Biochemist: Which surface does this minibinder cover? The target is a beta-xylosidase C-terminal concanavalin A-like domain-containing protein from Acidobacteriota.

Target sequence: MYQIPMISLQNQNLQNGFLSFKATDSGESVVALRTVSGNYTASTFIKSVSNETVGLSAYSWRGWATGINFDGQKVSVFRRENNKQEIAASADVSASDIYLQMTAKDGEFYQFAYSLDGKNWINLGKPIAAGYIEGARVALTHSGTGKSAKFDWLKIVQN

Starting binder: SKYYMRVIYKDKDGVQTINDFEEKPMEILIKPDGKQLVMRIKVGDKKYIIPAKDVIDVELYKN

In silico complex, binder last:
């Protein structure tokens, strides 16, 4: 039986009941959760985003992911294959707080959405075909020099 | 039963295993609690609360 740490912490702080990230020198910081199901809805609530990019993604390695990112001014759905990132959809959203959502189907298709109130969800783009991402984990990510973002929670519900 | 869970975690007594099943989808909530992340798992009417650092493995699957 393999015993693998489920949550890998790098460049993170736990303060005042929130998960926050230190400034990221290069690339991105990742907190990830392994799941064996390809059918789930993951969501997170992130507060106080400033001068940084936060995200929720299906994440294998730094070069292999699909997800939804928010930088305080724009929400973007990306796919990343072999370290090449393409933006599949985006929307101008000026806010400090945001809810992000990723719905996985059959381990192959990922629908992303965001919400400003946690009740009304707006799908961003079409489902992403990302079966090429083997061993994908549900990940919270951070990049940039800002360190004010606070992740309040991460929820995963099986479908 | 459609949904199954296995969680392997450690506590003061060693490595522990939870096996459970339910007809409804299971739910995991990871949330800061004081100075640590806590994993809360809801299985029907049951609730498991484990410090995230102590969780070794979680398998959630569907028959």
């Amino acid at each position: 039986m393999y015993q693998i740490p489920m949550i890998s912490l790098q460049n993170q702080n736990l303060q005042n009941g929130f998960l926050s990230f230190k400034a990221t020198d290069s690339g991105e910081s990742v907190v990830a959760l392994r799941t064996v199901s390809g059918n789930y809805t993951a969501s997170t609530f992130i507060k106080s985003v400033s001068n940084e990019t936060v995200g929720l993604s299906a994440y294998s390695w730094r070069g292999w992911a699909t997800g939804i990112n928010f930088d305080g001014q724009k929400v973007s759905v990306f796919r990343r294959e072999n370290n090449k990132q393409e933006i599949a959809a985006s929307a101008d959203v000026s806010a400090s707080d945001i809810y992000l959502q990723m719905t996985a189907k059959d381990g192959e298709f990922y629908q992303f959405a965001y919400s400003l109130d946690g009740k009304n969800w707006i799908n961003l783009g079409k489902p992403i075909a990302a079966g090429y991402i083997e061993g994908a984990r549900v990940a919270l990510t951070h990049s940039g020099t800002g360190k004010s973002a606070k992740f309040d929670w991460l929820k995963i519900v099986q479908n | 039963s459609k949904y199954y869970m296995r969680v392997i975690y450690k506590d003061k007594d060693g490595v522990q295993t939870i096996n459970d099943f339910e007809e409804k989808p299971m739910e995991i909530l990871i949330k800061p609690d004081g100075k640590q992340l806590v994993m809360r798992i809801k299985v029907g009417d049951k609730k498991y609360i484990i410090p995230a650092k102590d969780v070794i493995d979680v398998e959630l699957y569907k028959n």

Structural biologist: It covers the target's C-terminal strand, Asp152 to Gln158, and a neighbouring patch that includes Met6, Leu14, Leu33, Arg34 and Val36. The binder's third strand pairs with that terminal strand through backbone hydrogen bonds. All the structures and changes in binding here come from computation, not measurement.

Biochemist: What happens with isoleucine 30 to tryptophan and valine 58 to lysine?

Structural biologist: Predicted binding is weaker, with no reliable pose. Third-strand Ile30 rests against target Leu33 and Leu154, while sixth-strand Val58 grazes target Met6 and Arg34. Tryptophan may be too bulky, or lysine's charge unwelcome near arginine.

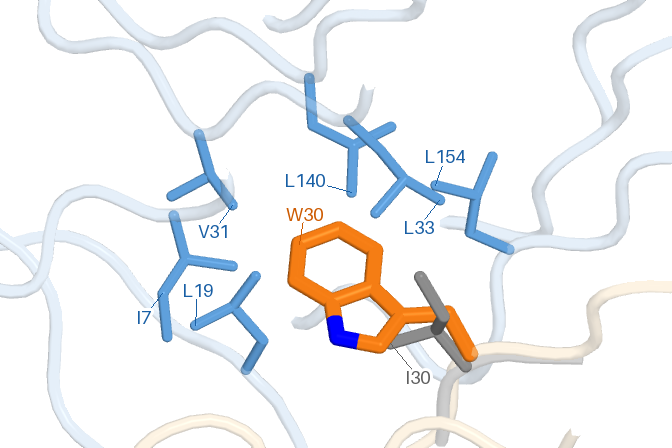
Isoleucine 30 to tryptophan near target Leu33 and Leu154, with the old side chain gray, the new one orange and target residues blue. Here and below, any dashes link polar atoms that lie close in one sampled model; some don't hold up in repeat predictions, and the text doesn't count them.

Biochemist: And lysine 31 to aspartate?

Structural biologist: That reduces predicted binding and leaves the placement uncertain. Third-strand Lys31 forms a salt bridge with target Asp152 and leans on Trp153. Aspartate would probably turn that attraction into repulsion.

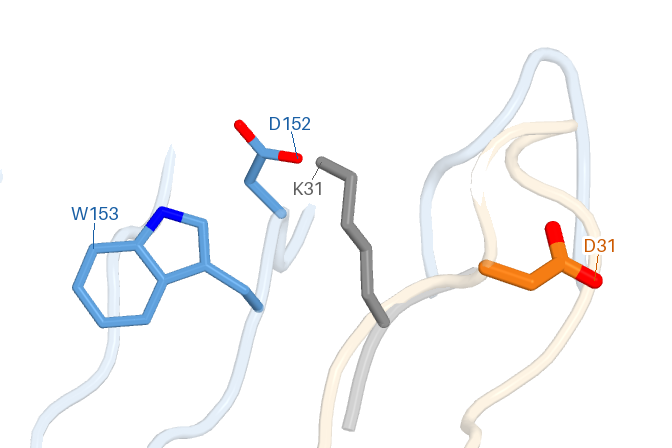
Lysine 31 to aspartate, overlaid on the parent pose, with target Asp152 and Trp153.

Biochemist: How about tyrosine 3 to lysine with glycine 34 to arginine?

Structural biologist: Predicted binding drops, and no dependable complex emerges. First-strand Tyr3 lies against target Gln158, and loop residue Gly34 skims target Gly17. Losing the ring could matter, as could crowding the loop.

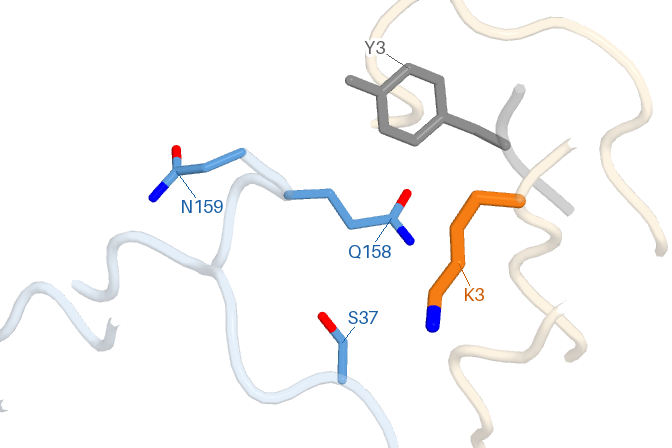
Tyrosine 3 to lysine, overlaid on the parent pose, with target Ser37, Gln158 and Asn159.

Biochemist: What about isoleucine 30 to phenylalanine and aspartate 57 to histidine?

Structural biologist: The pair gives weaker predicted binding and an unsettled pose. A rigid ring may fit poorly against target Leu33 and Leu154. Histidine also removes the negative charge that pairs sixth-strand Asp57 with target Arg34.

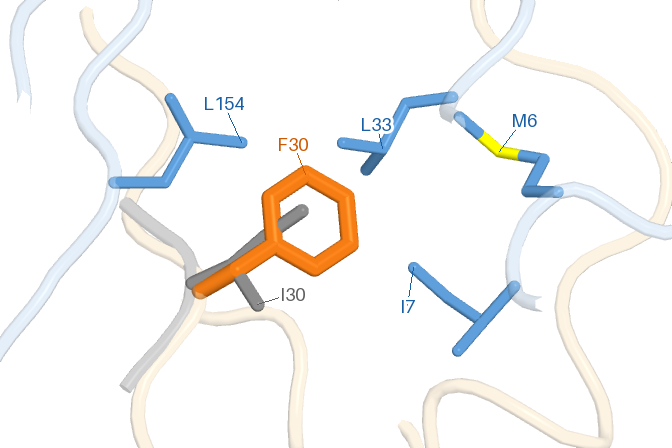
Isoleucine 30 to phenylalanine among target Met6, Ile7, Leu33 and Leu154.

Biochemist: Suppose we take isoleucine 28 to methionine and lysine 31 to asparagine?

Structural biologist: Predicted binding is reduced, with no trustworthy pose. Third-strand Ile28 bonds to target Ile156 through its backbone, which methionine could also do. Asparagine lacks lysine's charge for target Asp152 and its reach along Trp153, so I suspect that mutation more.

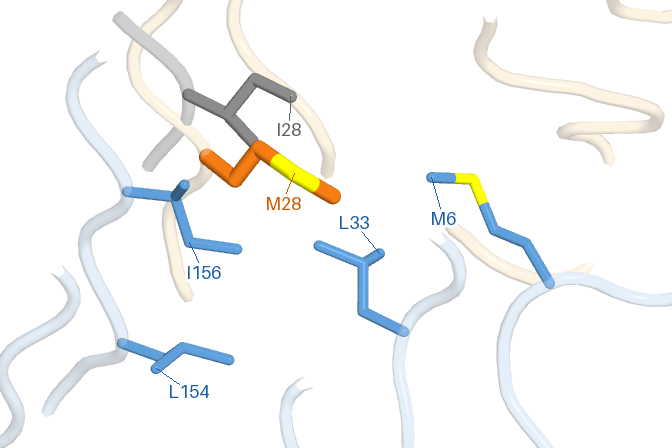
Isoleucine 28 to methionine, overlaid on the parent pose, near target Leu33 and Ile156.

Biochemist: And tyrosine 4 to aspartate with valine 55 to isoleucine?

Structural biologist: They weaken predicted binding, and the docking is doubtful. First-strand Tyr4 hardly reaches target Gln158, while loop residue Val55 sits against target Met6. Aspartate might destabilize the binder's strand, or isoleucine might crowd that methionine.

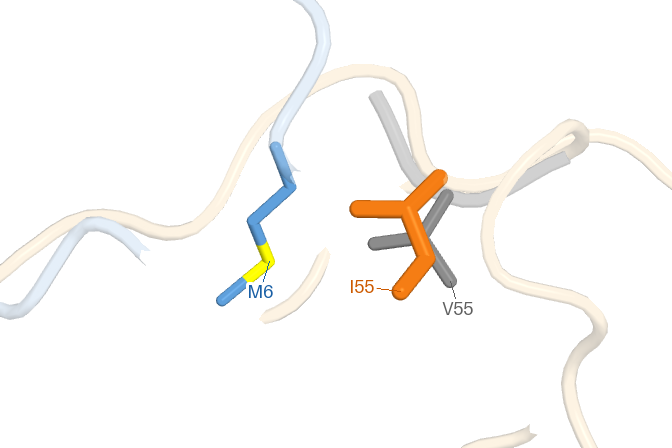
Valine 55 to isoleucine, overlaid on the parent pose, beside target Met6.

Biochemist: What does alanine 52 to glutamate do with lysine 62 to glutamine?

Structural biologist: Predicted binding falls, without a convincing pose. Loop residue Ala52 has no persistent target contact, and sixth-strand Lys62 only brushes target Asn159. These contacts don't explain the loss.

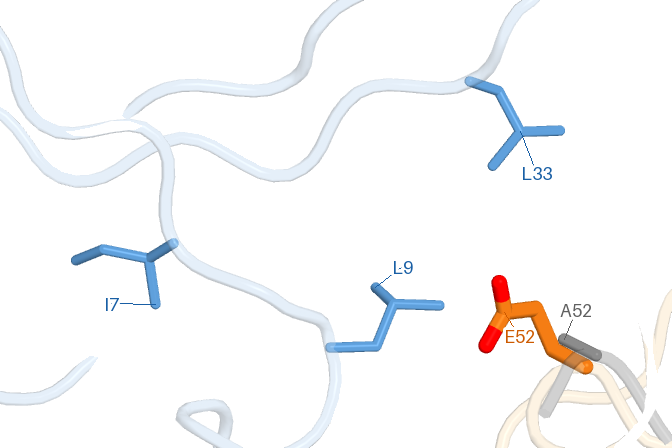
Alanine 52 to glutamate with target Ile7, Leu9 and Leu33.

Biochemist: How do lysine 24 to glutamate and methionine 26 to asparagine fare?

Structural biologist: Predicted binding is weaker and the arrangement uncertain, so the starting design remains the parent sequence. Both sit in the loop before the third strand. Lys24 has no lasting target contact, but Met26 hydrogen-bonds to target Gln158 and nestles against it. A short polar side chain may support that contact less well.

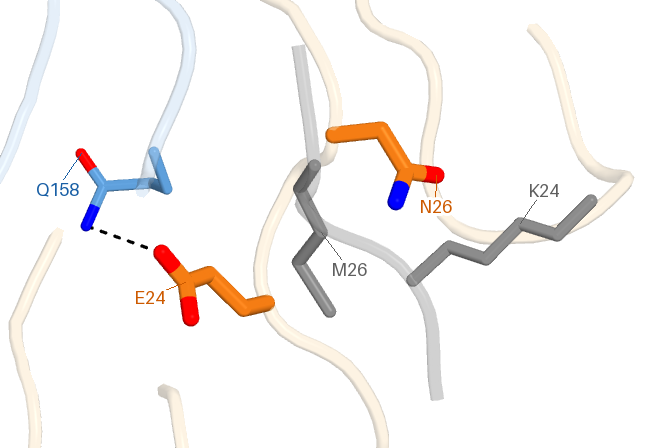
Methionine 26 to asparagine and lysine 24 to glutamate, with target Gln158.

Biochemist: What about glutamate 59 to lysine and leucine 60 to methionine?

Structural biologist: Predicted binding is stronger, and both mutations enter the parent sequence. In the sixth strand, Lys59 touches target Val36 more lightly than glutamate does, and Met60 keeps leucine's contact with target Gln158. Binder Met26 loses a hydrogen bond to that glutamine, and binder Asp57 loses its salt bridge, so the contacts don't account for the gain.

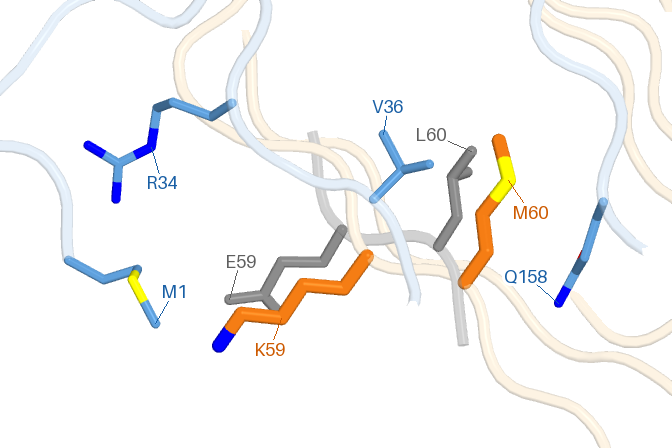
Leucine 60 to methionine and glutamate 59 to lysine near target Arg34, Val36 and Gln158.

Biochemist: And isoleucine 56 to histidine with aspartate 57 to leucine?

Structural biologist: This step reduces predicted binding. Sixth-strand position 56 only skims the target's N-terminus with either side chain. Leu57 settles against target Tyr2, whereas Asp57 lies loosely near target Met1, Met6 and Arg34. The new hydrophobic contact may not make up for removing an acid near arginine, though histidine could also be responsible.

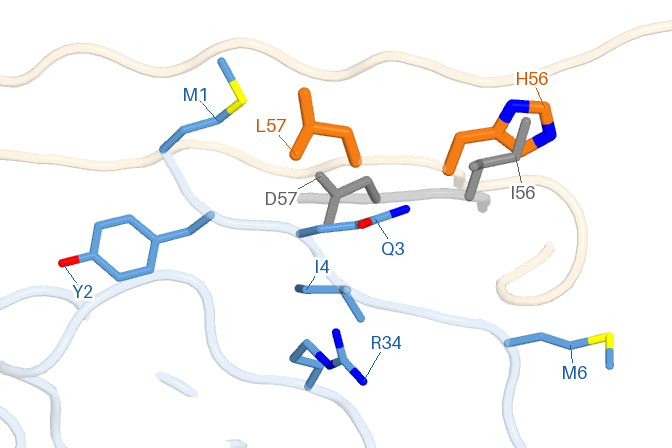
Isoleucine 56 to histidine and aspartate 57 to leucine near target Tyr2, Ile4 and Arg34.

Biochemist: What comes of methionine 26 to proline and isoleucine 28 to methionine?

Structural biologist: Predicted binding is greatly improved, and both are carried forward. Both positions keep their backbone bonds, while Pro26 adds packing against target Gln158 and Met28 against target Ile156. Proline may stiffen the entry to the strand, and flexible methionine may reach further across the hydrophobic surface. Binder Asp57 regains its salt bridge, although binder Glu27 and Ile30 lose packing with target Lys155 and Leu154, respectively. Met28 also appears in the weaker Asn31 variant, so its own contribution is unclear.

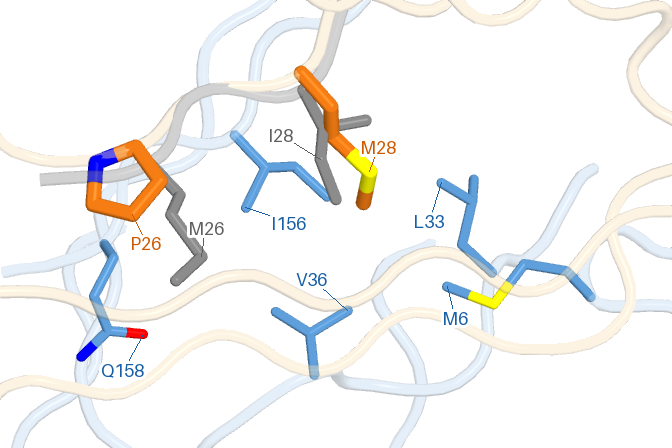
Isoleucine 28 to methionine and methionine 26 to proline, with target Ile156 and Gln158.

Biochemist: How about lysine 31 to phenylalanine and tyrosine 61 to asparagine?

Structural biologist: Predicted binding is essentially unchanged, so the parent sequence stays. Phe31 trades the salt bridge to target Asp152 for contact with target Trp153, perhaps a compensation that aspartate and asparagine cannot offer. Sixth-strand position 61 grazes target Gln158 either way. Binder Ile30 and Ile56 also gain packing against target Leu154 and Tyr2, respectively.

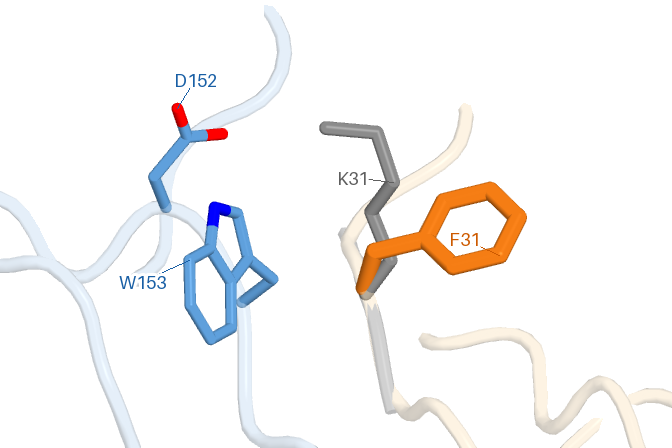
Lysine 31 to phenylalanine beside target Asp152 and Trp153.

Biochemist: And tyrosine 3 to phenylalanine with lysine 62 to glycine?

Structural biologist: Much weaker binding is predicted. Phe3 still lies against target Gln158, Gly62 gives up only a faint touch on target Asn159, and binder Ile30 gains contact with target Leu154. That hardly explains so large a loss. Possibly the hydroxyl matters, or glycine loosens the sixth strand.

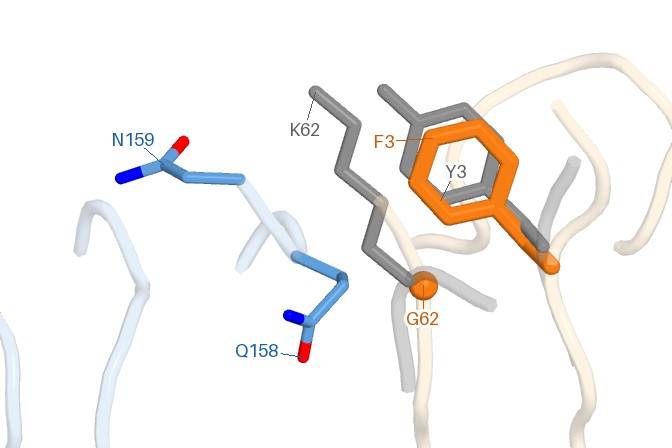
Tyrosine 3 to phenylalanine and lysine 62 to glycine, with target Gln158 and Asn159.

Biochemist: What about glycine 34 to alanine and isoleucine 56 to leucine?

Structural biologist: Predicted binding falls sharply, and the pose is unreliable. In the parent sequence, Gly34 skirts target Leu14 through Gly17, and Ile56 makes a backbone hydrogen bond to target Arg34. The loop may need glycine's flexibility, or the strand may prefer isoleucine's branching near the backbone.

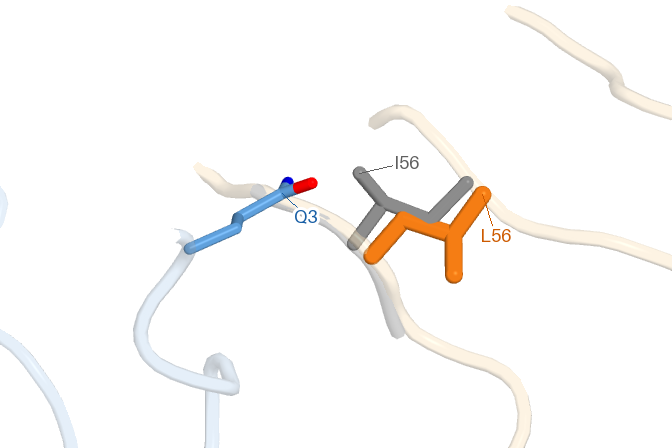
Isoleucine 56 to leucine with target Gln3.

Biochemist: Suppose we take glutamate 27 to valine and aspartate 57 to proline?

Structural biologist: Predicted binding is greatly reduced, with no credible pose. Third-strand Glu27 leans on target Val157, and Asp57 pairs with target Arg34. Proline removes that charge and a backbone hydrogen-bond donor, so it could disrupt the sixth strand, but valine may contribute too.

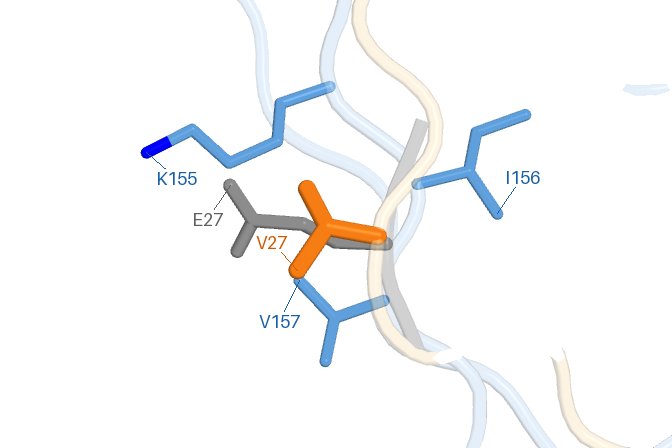
Glutamate 27 to valine beside target Lys155, Ile156 and Val157.

Biochemist: And glutamate 22 to serine?

Structural biologist: Predicted binding is much stronger, and serine joins the parent sequence. Neither side chain at this second-strand position holds a target contact, so the effect is presumably indirect. Binder Ile30 regains packing against target Leu154, and fourth-strand Met39 gains it against target Met6 and Ile7, while binder Ala52 loses contact with Ile7. The binder may seat differently on that hydrophobic patch.

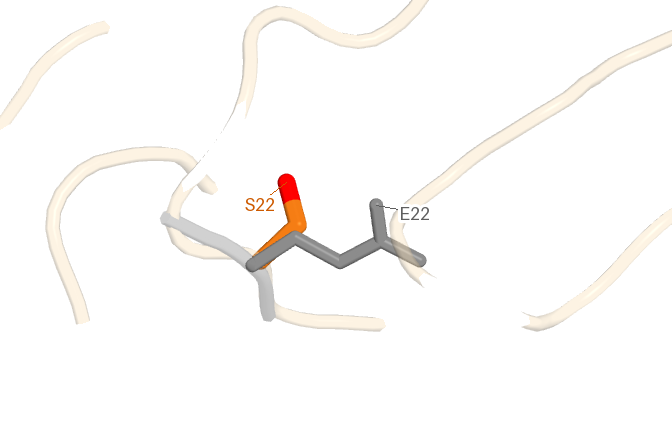
Glutamate 22 to serine, with no target residue close enough to be drawn.

Biochemist: What happens with isoleucine 30 to methionine and aspartate 57 to serine?

Structural biologist: The pair gives far weaker predicted binding and no secure pose. Ile30 fits among target Ile7, Leu33 and Leu154, where unbranched methionine may sit less snugly. Serine cannot keep Asp57's salt bridge to target Arg34. Either loss could be responsible.

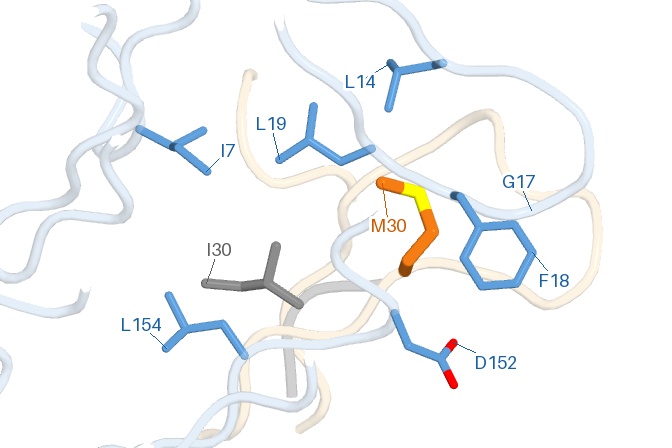
Isoleucine 30 to methionine, overlaid on the parent pose, near target Ile7, Leu19 and Leu154.

Biochemist: Which design comes out best overall?

Structural biologist: The one carrying Ser22, Pro26, Met28, Lys59 and Met60. Its predicted binding is far stronger than the starting design's, and its interface is modelled with confidence.

Final binder: SKYYMRVIYKDKDGVQTINDFSEKPPEMLIKPDGKQLVMRIKVGDKKYIIPAKDVIDVKMYKN

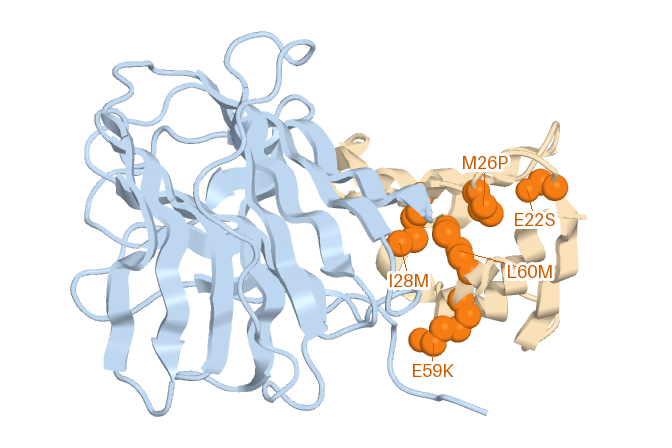
The final complex, with the target pale blue, the binder pale orange and side chains that differ from the start as orange spheres.

Biochemist: So what does this target want from a binder?

Structural biologist: The predictions favor backbone pairing from binder positions 26, 28 and 30 to target Gln158, Ile156 and Leu154, with proline, methionine and isoleucine supplying the packing. Binder Val55 and Met60 add backbone bonds to target Met6 and Val36. Nonpolar side chains at binder positions 32, 37, 39 and 58 cover the patch around target Met6, Ile7, Leu14 and Val36. At the edges, the predictions favor an acid at 57 for target Arg34, and either lysine at 31 for target Asp152 or possibly an aromatic ring for Trp153. Away from the interface, they prefer serine to glutamate at 22.

They disfavor aspartate at 31. They also argue against replacing binder Tyr3, Ile30, Gly34, Ile56, Asp57 or Lys62, though that evidence comes only from paired mutations.